Biochemist: This site mixes greasy and charged side chains on a mostly helical surface, so a binder has to make contacts worth the cost of displacing water. The target is a DUF4325 domain-containing protein from Pasteurellaceae, and the binder is a nanobody, numbered sequentially rather than by an antibody scheme.

Target: MNTKYINVAKDFSPKAFGRTEEHGPFNGTKFRKEFLEPIWKDYDRIEVDFSDFDASPGSTFLSGAFLMLVTKDNYSYDEVKNKLVILPKDSVFPSSVDLLLERVKPNA

Starting nanobody: QVQLQESGGGLVQAGGSLRLSCAASGRTSSIDLSGWFRQAPGKEREFVAAIILSSGSTNYADSVKGRFTISRDNAKNTVYLQMNSLKPEDTAVYYCAAIRLSLSDDMTPYWGQGTQVTVSS

This is the structural model for those sequences.
Amino acid sequence: MNTKYINVAKDFSPKAFGRTEEHGPFNGTKFRKEFLEPIWKDYDRIEVDFSDFDASPGSTFLSGAFLMLVTKDNYSYDEVKNKLVILPKDSVFPSSVDLLLERVKPNA
Amino acid sequence: QVQLQESGGGLVQAGGSLRLSCAASGRTSSIDLSGWFRQAPGKEREFVAAIILSSGSTNYADSVKGRFTISRDNAKNTVYLQMNSLKPEDTAVYYCAAIRLSLSDDMTPYWGQGTQVTVSS
């Protein structure tokens, strides 16, 4: 299993916020395009860790980063759901990403 | 615009059980996730459990898996935390949280006032 680990606060920005450039420079779309899309086919498992924030990124960041893998990049729901691992497991982030992805679940 | 009221805390001996309740009022239809967090003296608030209100899907901190169960009653706008096999390290103020996930804007969680759980050895 080929695994990539990314810490959003340390590797991208401790000020990650928003979905697009209109919200700020360290938005979810930028994270997706710079950190996920270039490596997507190279790894079987991508761990994305939301530790180390004073103010955690909200649902608009998660939408730009993860939901748009399905809606904009045309990866399948099953592939995205199975490849992404949201950390810390002891947080609301895994459930938050699962809820967002349910919007594009097949047969919904 | 959402108010949360916890109940069910108290003093219990190790190995015992408690059931916490979190009743929501106000604009409850906007809540997507509900959950429980806890804060022991001198520690940061930590995640305990969450439930997706529409599907009932749950998520737990590793330290409570197999001992705690989160559940909901959507008709009563109430979320529960059944705590079994309690340990002294579970001693904390337990906070209910309600979380709205939106594609168009971010919102901070709504928090309850907290209920004290004390587990004596």

Structural biologist: Every structure and binding effect we discuss is computed, and none is measured.

Biochemist: The first round changes the binder's Asp105 to Phe, in CDR3. The starting design has no reliable placement on the target, so the aspartate's contacts are unknown. What is this likely to do to binding?

Structural biologist: Likely enhance it greatly, and this variant becomes the incumbent, the design we build on. Phe105 rests against target Leu67, Leu100 and Arg103. An aromatic ring probably suits those leucines far better than a carboxylate, which is costly to bury.

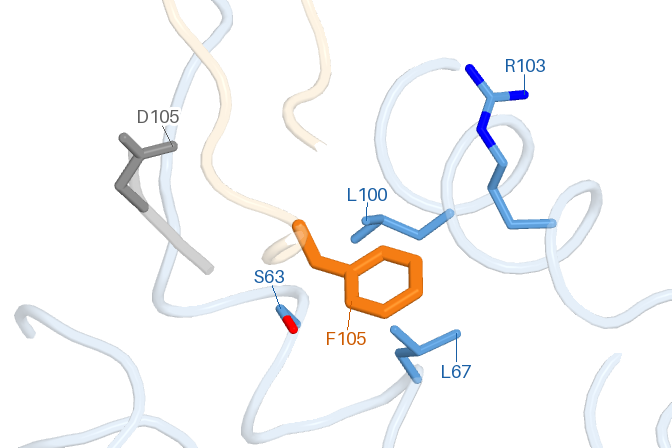
Asp105 to Phe, with the old binder overlaid on the new pose: old side chain gray, new orange, and target Ser63, Leu67, Leu100 and Arg103 blue. Throughout, dashed lines are the polar contacts of just the one model drawn; some don't hold up in repeat predictions, and the text doesn't count them.

Biochemist: Now Ser104 to Asp with Met107 to Leu, in CDR3. The serine grazes target Arg19, and the methionine lies against target Gly58, Ser96 and Leu100. Claim: this variant beats the incumbent. Agree or disagree?

Structural biologist: Disagree; it is predicted to bind worse. Asp104 makes a backbone hydrogen bond to target Arg19. Leu107 makes one to target Ser59 and touches it and Ser96, but misses Leu100. Losing methionine's reach may be the cost, though either mutation could be responsible.

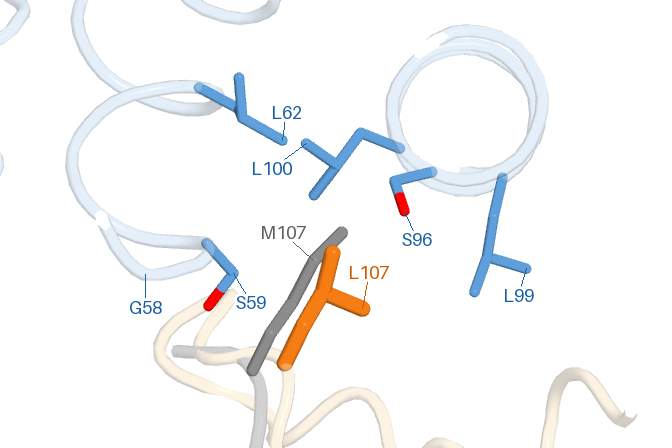
Met107 to Leu, near target Gly58, Ser59, Ser96 and Leu100.

Biochemist: Leu33 in CDR1 sits against target Ser95 and Leu99. Tell me plainly whether Leu33 to Asn helps or harms.

Structural biologist: It harms predicted binding severely. The binder no longer has a dependable pose, perhaps because a polar amide cannot reproduce leucine's fit against target Leu99.

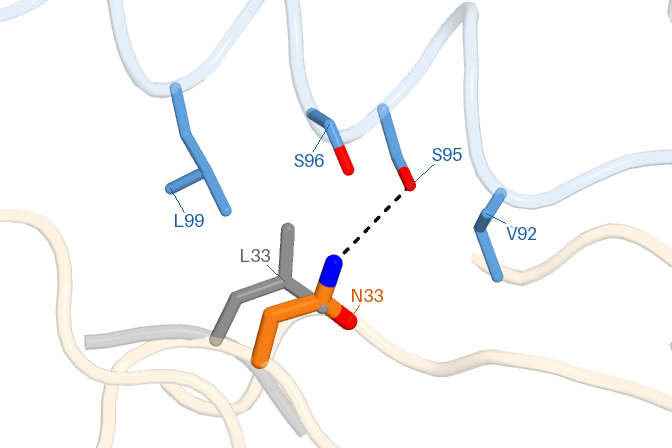
Leu33 to Asn, near target Val92, Ser95, Ser96 and Leu99.

Biochemist: Leu101 in CDR3 contacts target Leu99, Leu100 and Arg103. Following Leu101 to Asp, how does the binder compare with the incumbent?

Structural biologist: It is expected to bind far worse, and its placement becomes uncertain. Aspartate could in principle pair with the arginine, but putting a charge against two leucines probably costs more than that would repay.

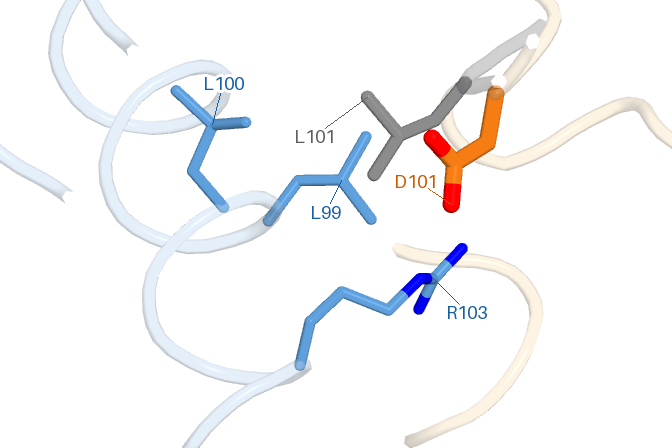
Leu101 to Asp, overlaid on the earlier pose, with target Leu99, Leu100 and Arg103.

Biochemist: Can you tell me whether Ile99 to Glu damages the interface? That CDR3 isoleucine leans on target Pro57.

Structural biologist: Yes, binding likely suffers badly, and no trustworthy pose remains. Proline's ring offers a nonpolar surface, with presumably nothing to compensate glutamate for shedding water.

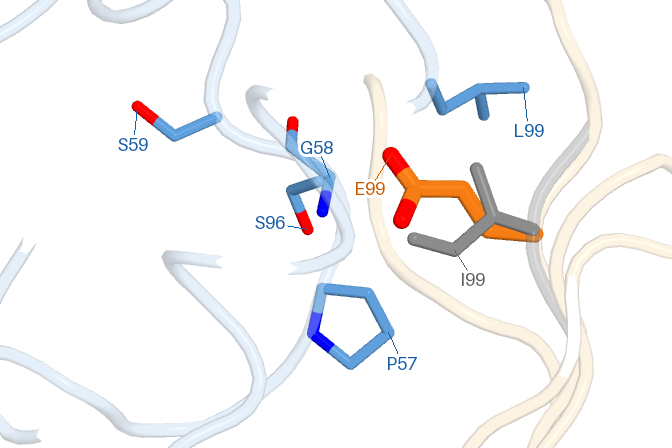
Ile99 to Glu, overlaid on the earlier pose, with target Pro57, Gly58 and Ser59.

Biochemist: Next come Ser54 to Gln and Leu101 to Ile. Ser54, in CDR2, has no lasting contact, while Leu101 meets target Leu99, Leu100 and Arg103. What is the pair likely to do to binding?

Structural biologist: Likely diminish it. Gln54 finds no steady partner, and Ile101 keeps all three neighbors while adding a backbone hydrogen bond to target Arg103. Binder Ile99 also picks up target Gly58. These contacts don't explain the decline.

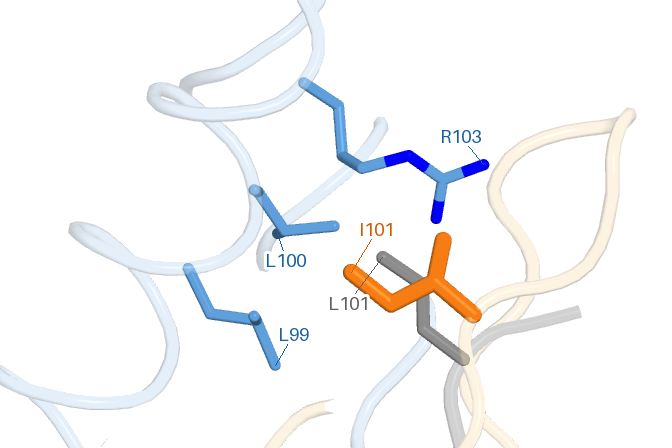
Leu101 to Ile, beside target Leu99, Leu100 and Arg103.

Biochemist: Ser55 in CDR2 just brushes target Glu102. Suppose I claim that Ser55 to Pro makes a better binder. Do you agree?

Structural biologist: I disagree; the prediction is about equal, so the incumbent stays. Proline sits more fully against that glutamate, to no apparent advantage.

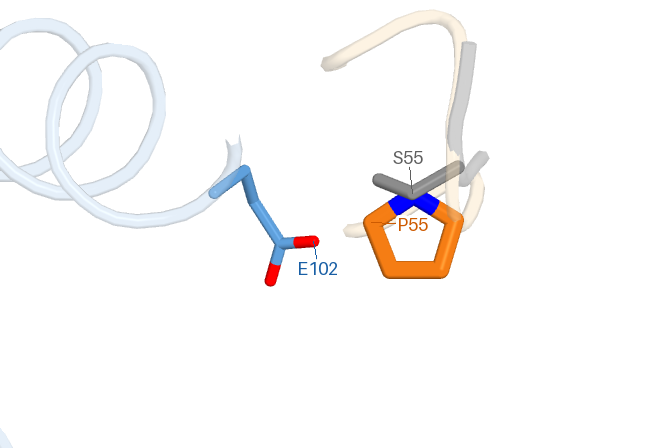
Ser55 to Pro, beside target Glu102.

Biochemist: Back to the binder's Leu33, against target Ser95 and Leu99. Plainly, does Leu33 to Asp help or harm?

Structural biologist: It harms modelled binding greatly, leaving no convincing placement. As with asparagine, the likely problem is lost nonpolar packing, now with a charge to accommodate as well.

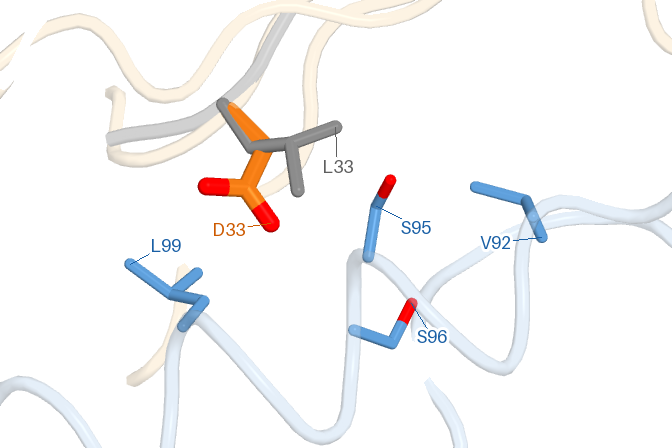
Leu33 to Asp, overlaid on the earlier pose, with target Ser95 and Leu99.

Biochemist: Take Leu101 to Arg with Met107 to Ser. The leucine touches target Leu99 and Arg103, the methionine touches target Gly58 and Ser96, and they share target Leu100. How does this compare with the incumbent?

Structural biologist: It is predicted to bind far worse, with no settled pose. Arginine may be repelled by target Arg103, and serine may leave a gap where methionine lies, but this round cannot separate the two.

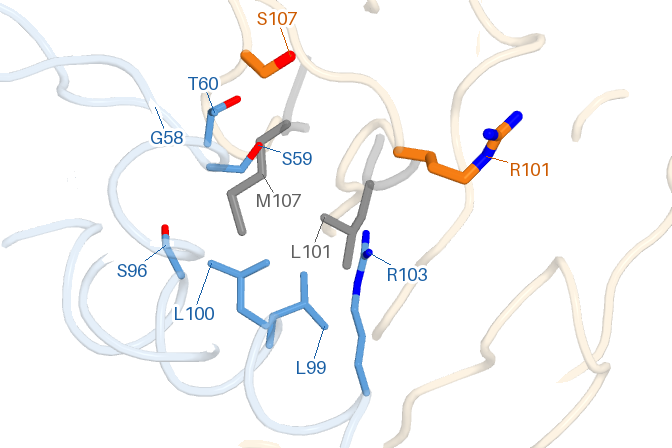
Leu101 to Arg and Met107 to Ser, near target Gly58, Ser96, Leu99, Leu100 and Arg103.

Biochemist: Would Ser55 to Gln damage the interface, given how lightly the serine touches target Glu102?

Structural biologist: Yes, binding likely suffers heavily, and the binder cannot be placed reliably. Since compact proline is tolerated, a longer side chain may fit poorly, but so faint a contact doesn't explain so large a loss.

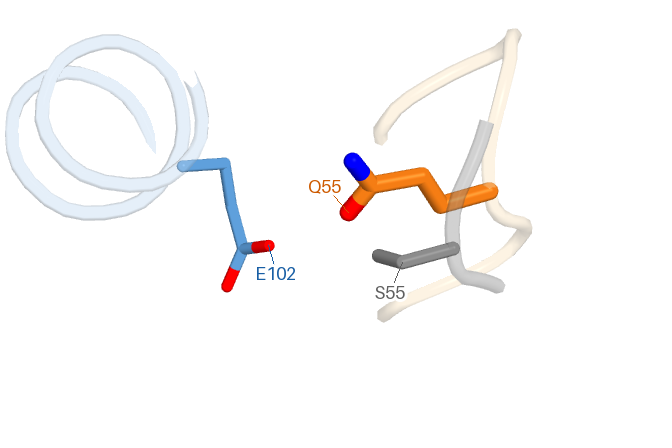
Ser55 to Gln, beside target Glu102.

Biochemist: What is Leu33 to Ile likely to do to binding? It puts an isomer in place of the leucine that meets target Ser95 and Leu99.

Structural biologist: Likely diminish it sharply, again without a credible pose. With asparagine, aspartate and isoleucine all faring badly, I infer that this spot depends on leucine's shape. Isoleucine is similarly greasy but branches nearer the backbone.

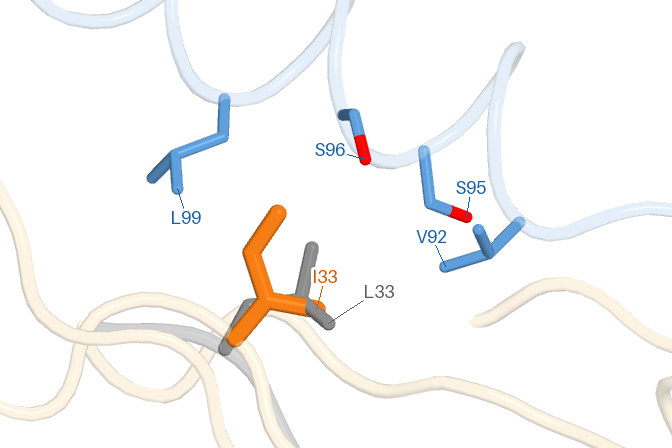
Leu33 to Ile, overlaid on the earlier pose, with target Ser95 and Leu99.

Biochemist: Asp32 in CDR1 touches target Leu99 and forms a salt bridge with target Arg103. Claim: Asp32 to Tyr improves on the incumbent. Agree or disagree?

Structural biologist: Disagree; computed binding is far worse. The pose is too uncertain to read contacts from, but neutral tyrosine cannot supply the charge pairing, which is the probable loss.

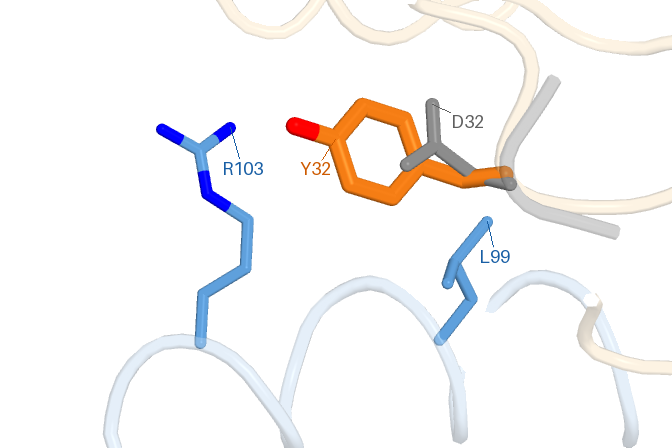
Asp32 to Tyr, beside target Leu99 and Arg103.

Biochemist: Now Leu101 to Thr with Met107 to Gly, replacing residues that together cover target Gly58, Ser96, Leu99, Leu100 and Arg103. Does that help or harm?

Structural biologist: It harms, by a wide margin in the prediction, and no clear pose emerges. Both replacements remove nonpolar bulk, and glycine may also loosen the loop. Their individual shares are unknown.

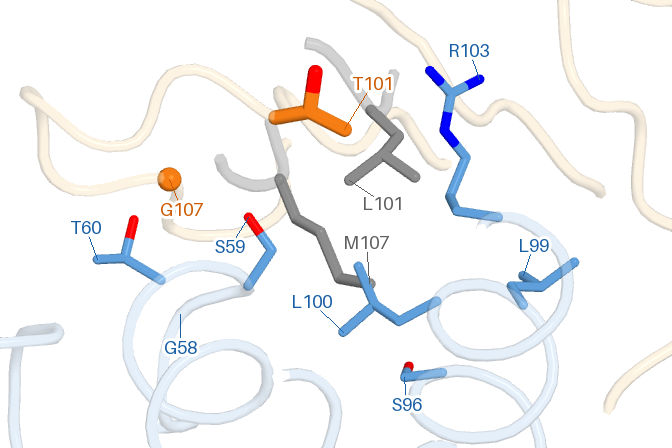
Leu101 to Thr and Met107 to Gly, near target Gly58, Ser96, Leu99, Leu100 and Arg103.

Biochemist: Pro109 in CDR3 skims target Pro57 and Gly58. Following Pro109 to Val, how does the binder compare?

Structural biologist: It is expected to bind worse than the incumbent. Valine holds no steady contact. Binder Ser102 and Leu103 gain backbone hydrogen bonds to target Ser59 and Arg19, respectively. However, binder Asp32 loses its salt bridge, Leu33 its packing with target Leu99, and Leu101 its packing with target Arg103. The interface seems to shift away from that helix.

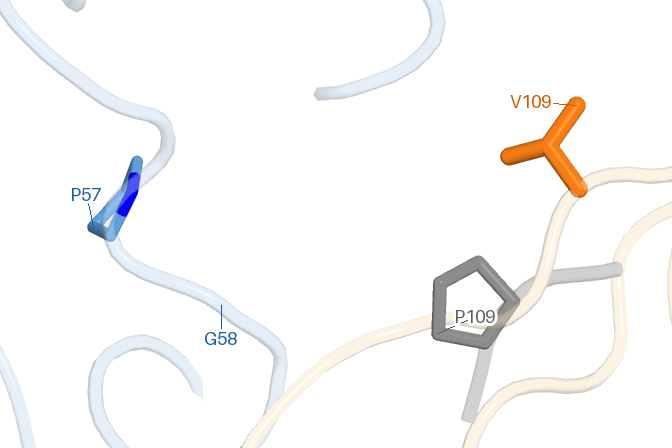
Pro109 to Val, near target Pro57 and Gly58.

Biochemist: Can you tell me whether Ser54 to Arg with Pro109 to Met damages the interface? The serine has no regular partner, and the proline only grazes target Pro57 and Gly58.

Structural biologist: No, the pair likely benefits binding, and both join Phe105 in the new incumbent. Neither new side chain touches the target consistently, but Asn59 in CDR2 gains a hydrogen bond to target Asp98. The effect may be indirect, and I cannot credit either mutation alone.

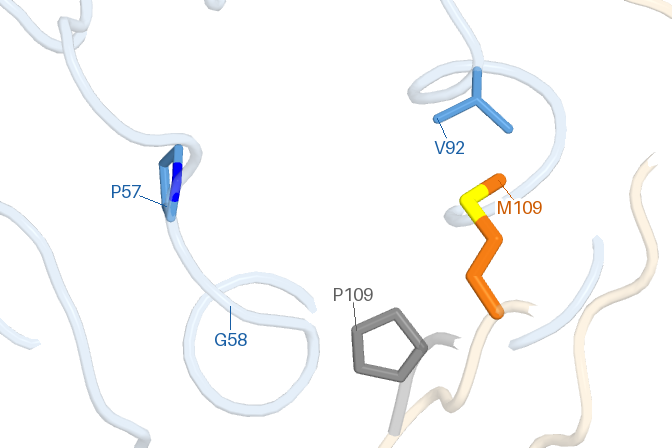
Pro109 to Met, near target Pro57, Gly58 and Val92.

Biochemist: On this incumbent, what is Asp32 to Tyr likely to do? The aspartate still meets target Leu99 and pairs with target Arg103.

Structural biologist: Likely weaken binding greatly. Tyr32 keeps the leucine contact but has no salt bridge. Binder Leu33 also comes off target Leu99, and binder Leu101 loses a backbone hydrogen bond to target Arg103. The charge pair may therefore help hold its neighbors in position.

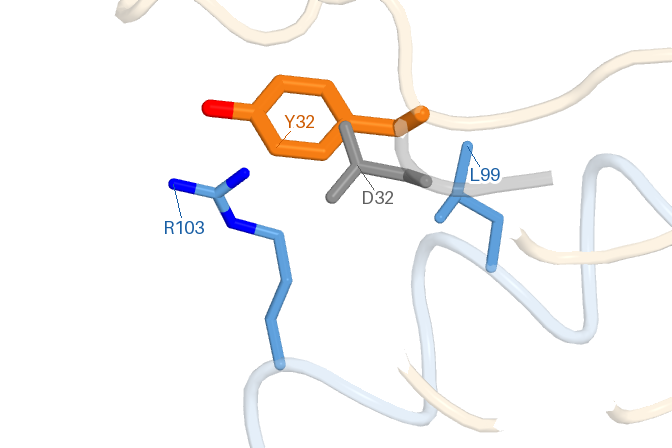
Asp32 to Tyr in the updated binder, beside target Leu99 and Arg103.

Biochemist: Consider Ser34 to Asp with Phe105 to Asp. Ser34, in CDR1, has no stable contact, and Phe105 lies against target Leu67, Leu100 and Arg103. I claim this binds better. Agree?

Structural biologist: Disagree; it is modelled as far worse. Asp34 has no steady partner, and Asp105 merely brushes target Ser59 and Thr60. Other CDR3 contacts rearrange, with Leu101 trading target Arg103 for Ser96, which binder Met107 loses. Given the first round, removing the ring is the likely cause, though Asp34 may contribute.

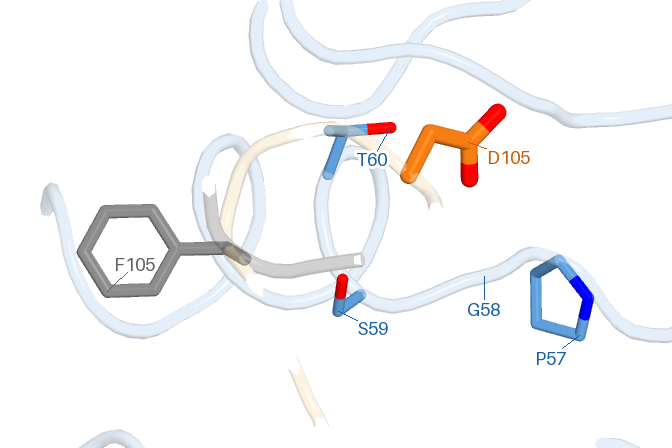
Phe105 to Asp, with the old binder overlaid on the new pose, near target Pro57, Gly58, Ser59 and Thr60.

Biochemist: Leu53 in CDR2 makes no persistent target contact. Tell me plainly whether Leu53 to Ile helps or harms.

Structural biologist: Neither, really, by the prediction, so the incumbent stands. Isoleucine doesn't engage the target either, which may be why the same swap matters so much less here than at binder position 33.

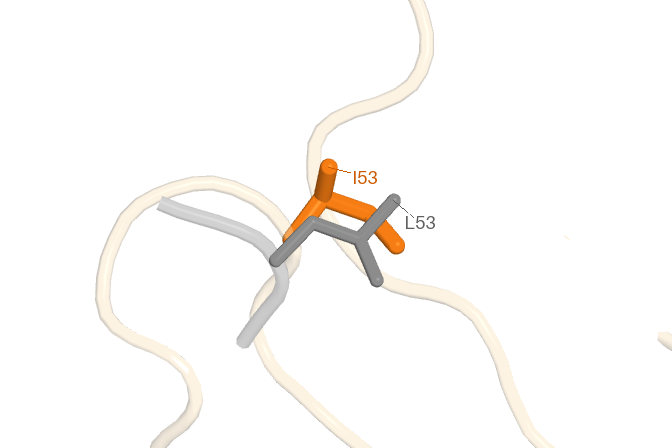
Leu53 to Ile, with no target residue close enough to draw.

Biochemist: Asp106 in CDR3 lightly touches target Ser59 and Thr60. Following Asp106 to Glu, how does the binder compare with the incumbent?

Structural biologist: It is predicted to bind better and becomes the incumbent. Glutamate carries the same charge one methylene farther out, yet only skims the same two residues, so the contacts leave the gain unexplained.

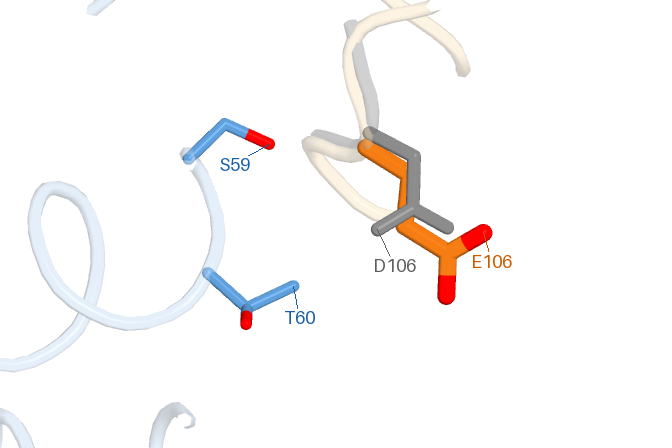
Asp106 to Glu, beside target Ser59 and Thr60.

Biochemist: Which design is best overall?

Structural biologist: The one carrying Asp105 to Phe, Ser54 to Arg, Pro109 to Met and Asp106 to Glu. Its predicted binding is far better than the starting design's, with moderate confidence in the interface.

Final nanobody: QVQLQESGGGLVQAGGSLRLSCAASGRTSSIDLSGWFRQAPGKEREFVAAIILRSGSTNYADSVKGRFTISRDNAKNTVYLQMNSLKPEDTAVYYCAAIRLSLSFEMTMYWGQGTQVTVSS

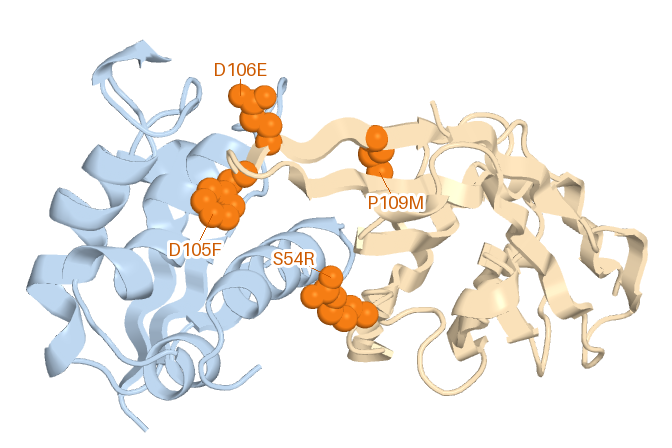
The final complex, with the target pale blue, the binder pale orange and side chains that differ from the start as orange spheres.

Biochemist: So what does this target want from a binder?

Structural biologist: The predictions favor closely fitted nonpolar side chains over its helical leucines, with a salt bridge alongside. That means binder Phe105 against target Leu67 and Leu100, binder Leu33 and Leu101 against target Leu99, and an acidic Asp32 paired with target Arg103. The binder's nonpolar Ile99 looks worth keeping. So does its long Met107, reaching target Leu100, although it is only ever mutated alongside another residue.

Around that core, the model has binder Ser55 hydrogen bonding to target Glu102, and binder Asn59 to target Ser95 and Asp98. Binder Ile52 adds cover on target Leu99, and framework Phe37 and Phe47 meet target Val92, though no round tests those three. The predictions also favor Glu106 and the Arg54 and Met109 pair in the binder, without a clear structural reason.

They argue against charge at binder positions 33, 99, 101 and 105, against glutamine at 55, and against giving up the salt bridge for an aromatic ring. At position 33 they disfavor even isoleucine, so shape appears to matter as well as greasiness.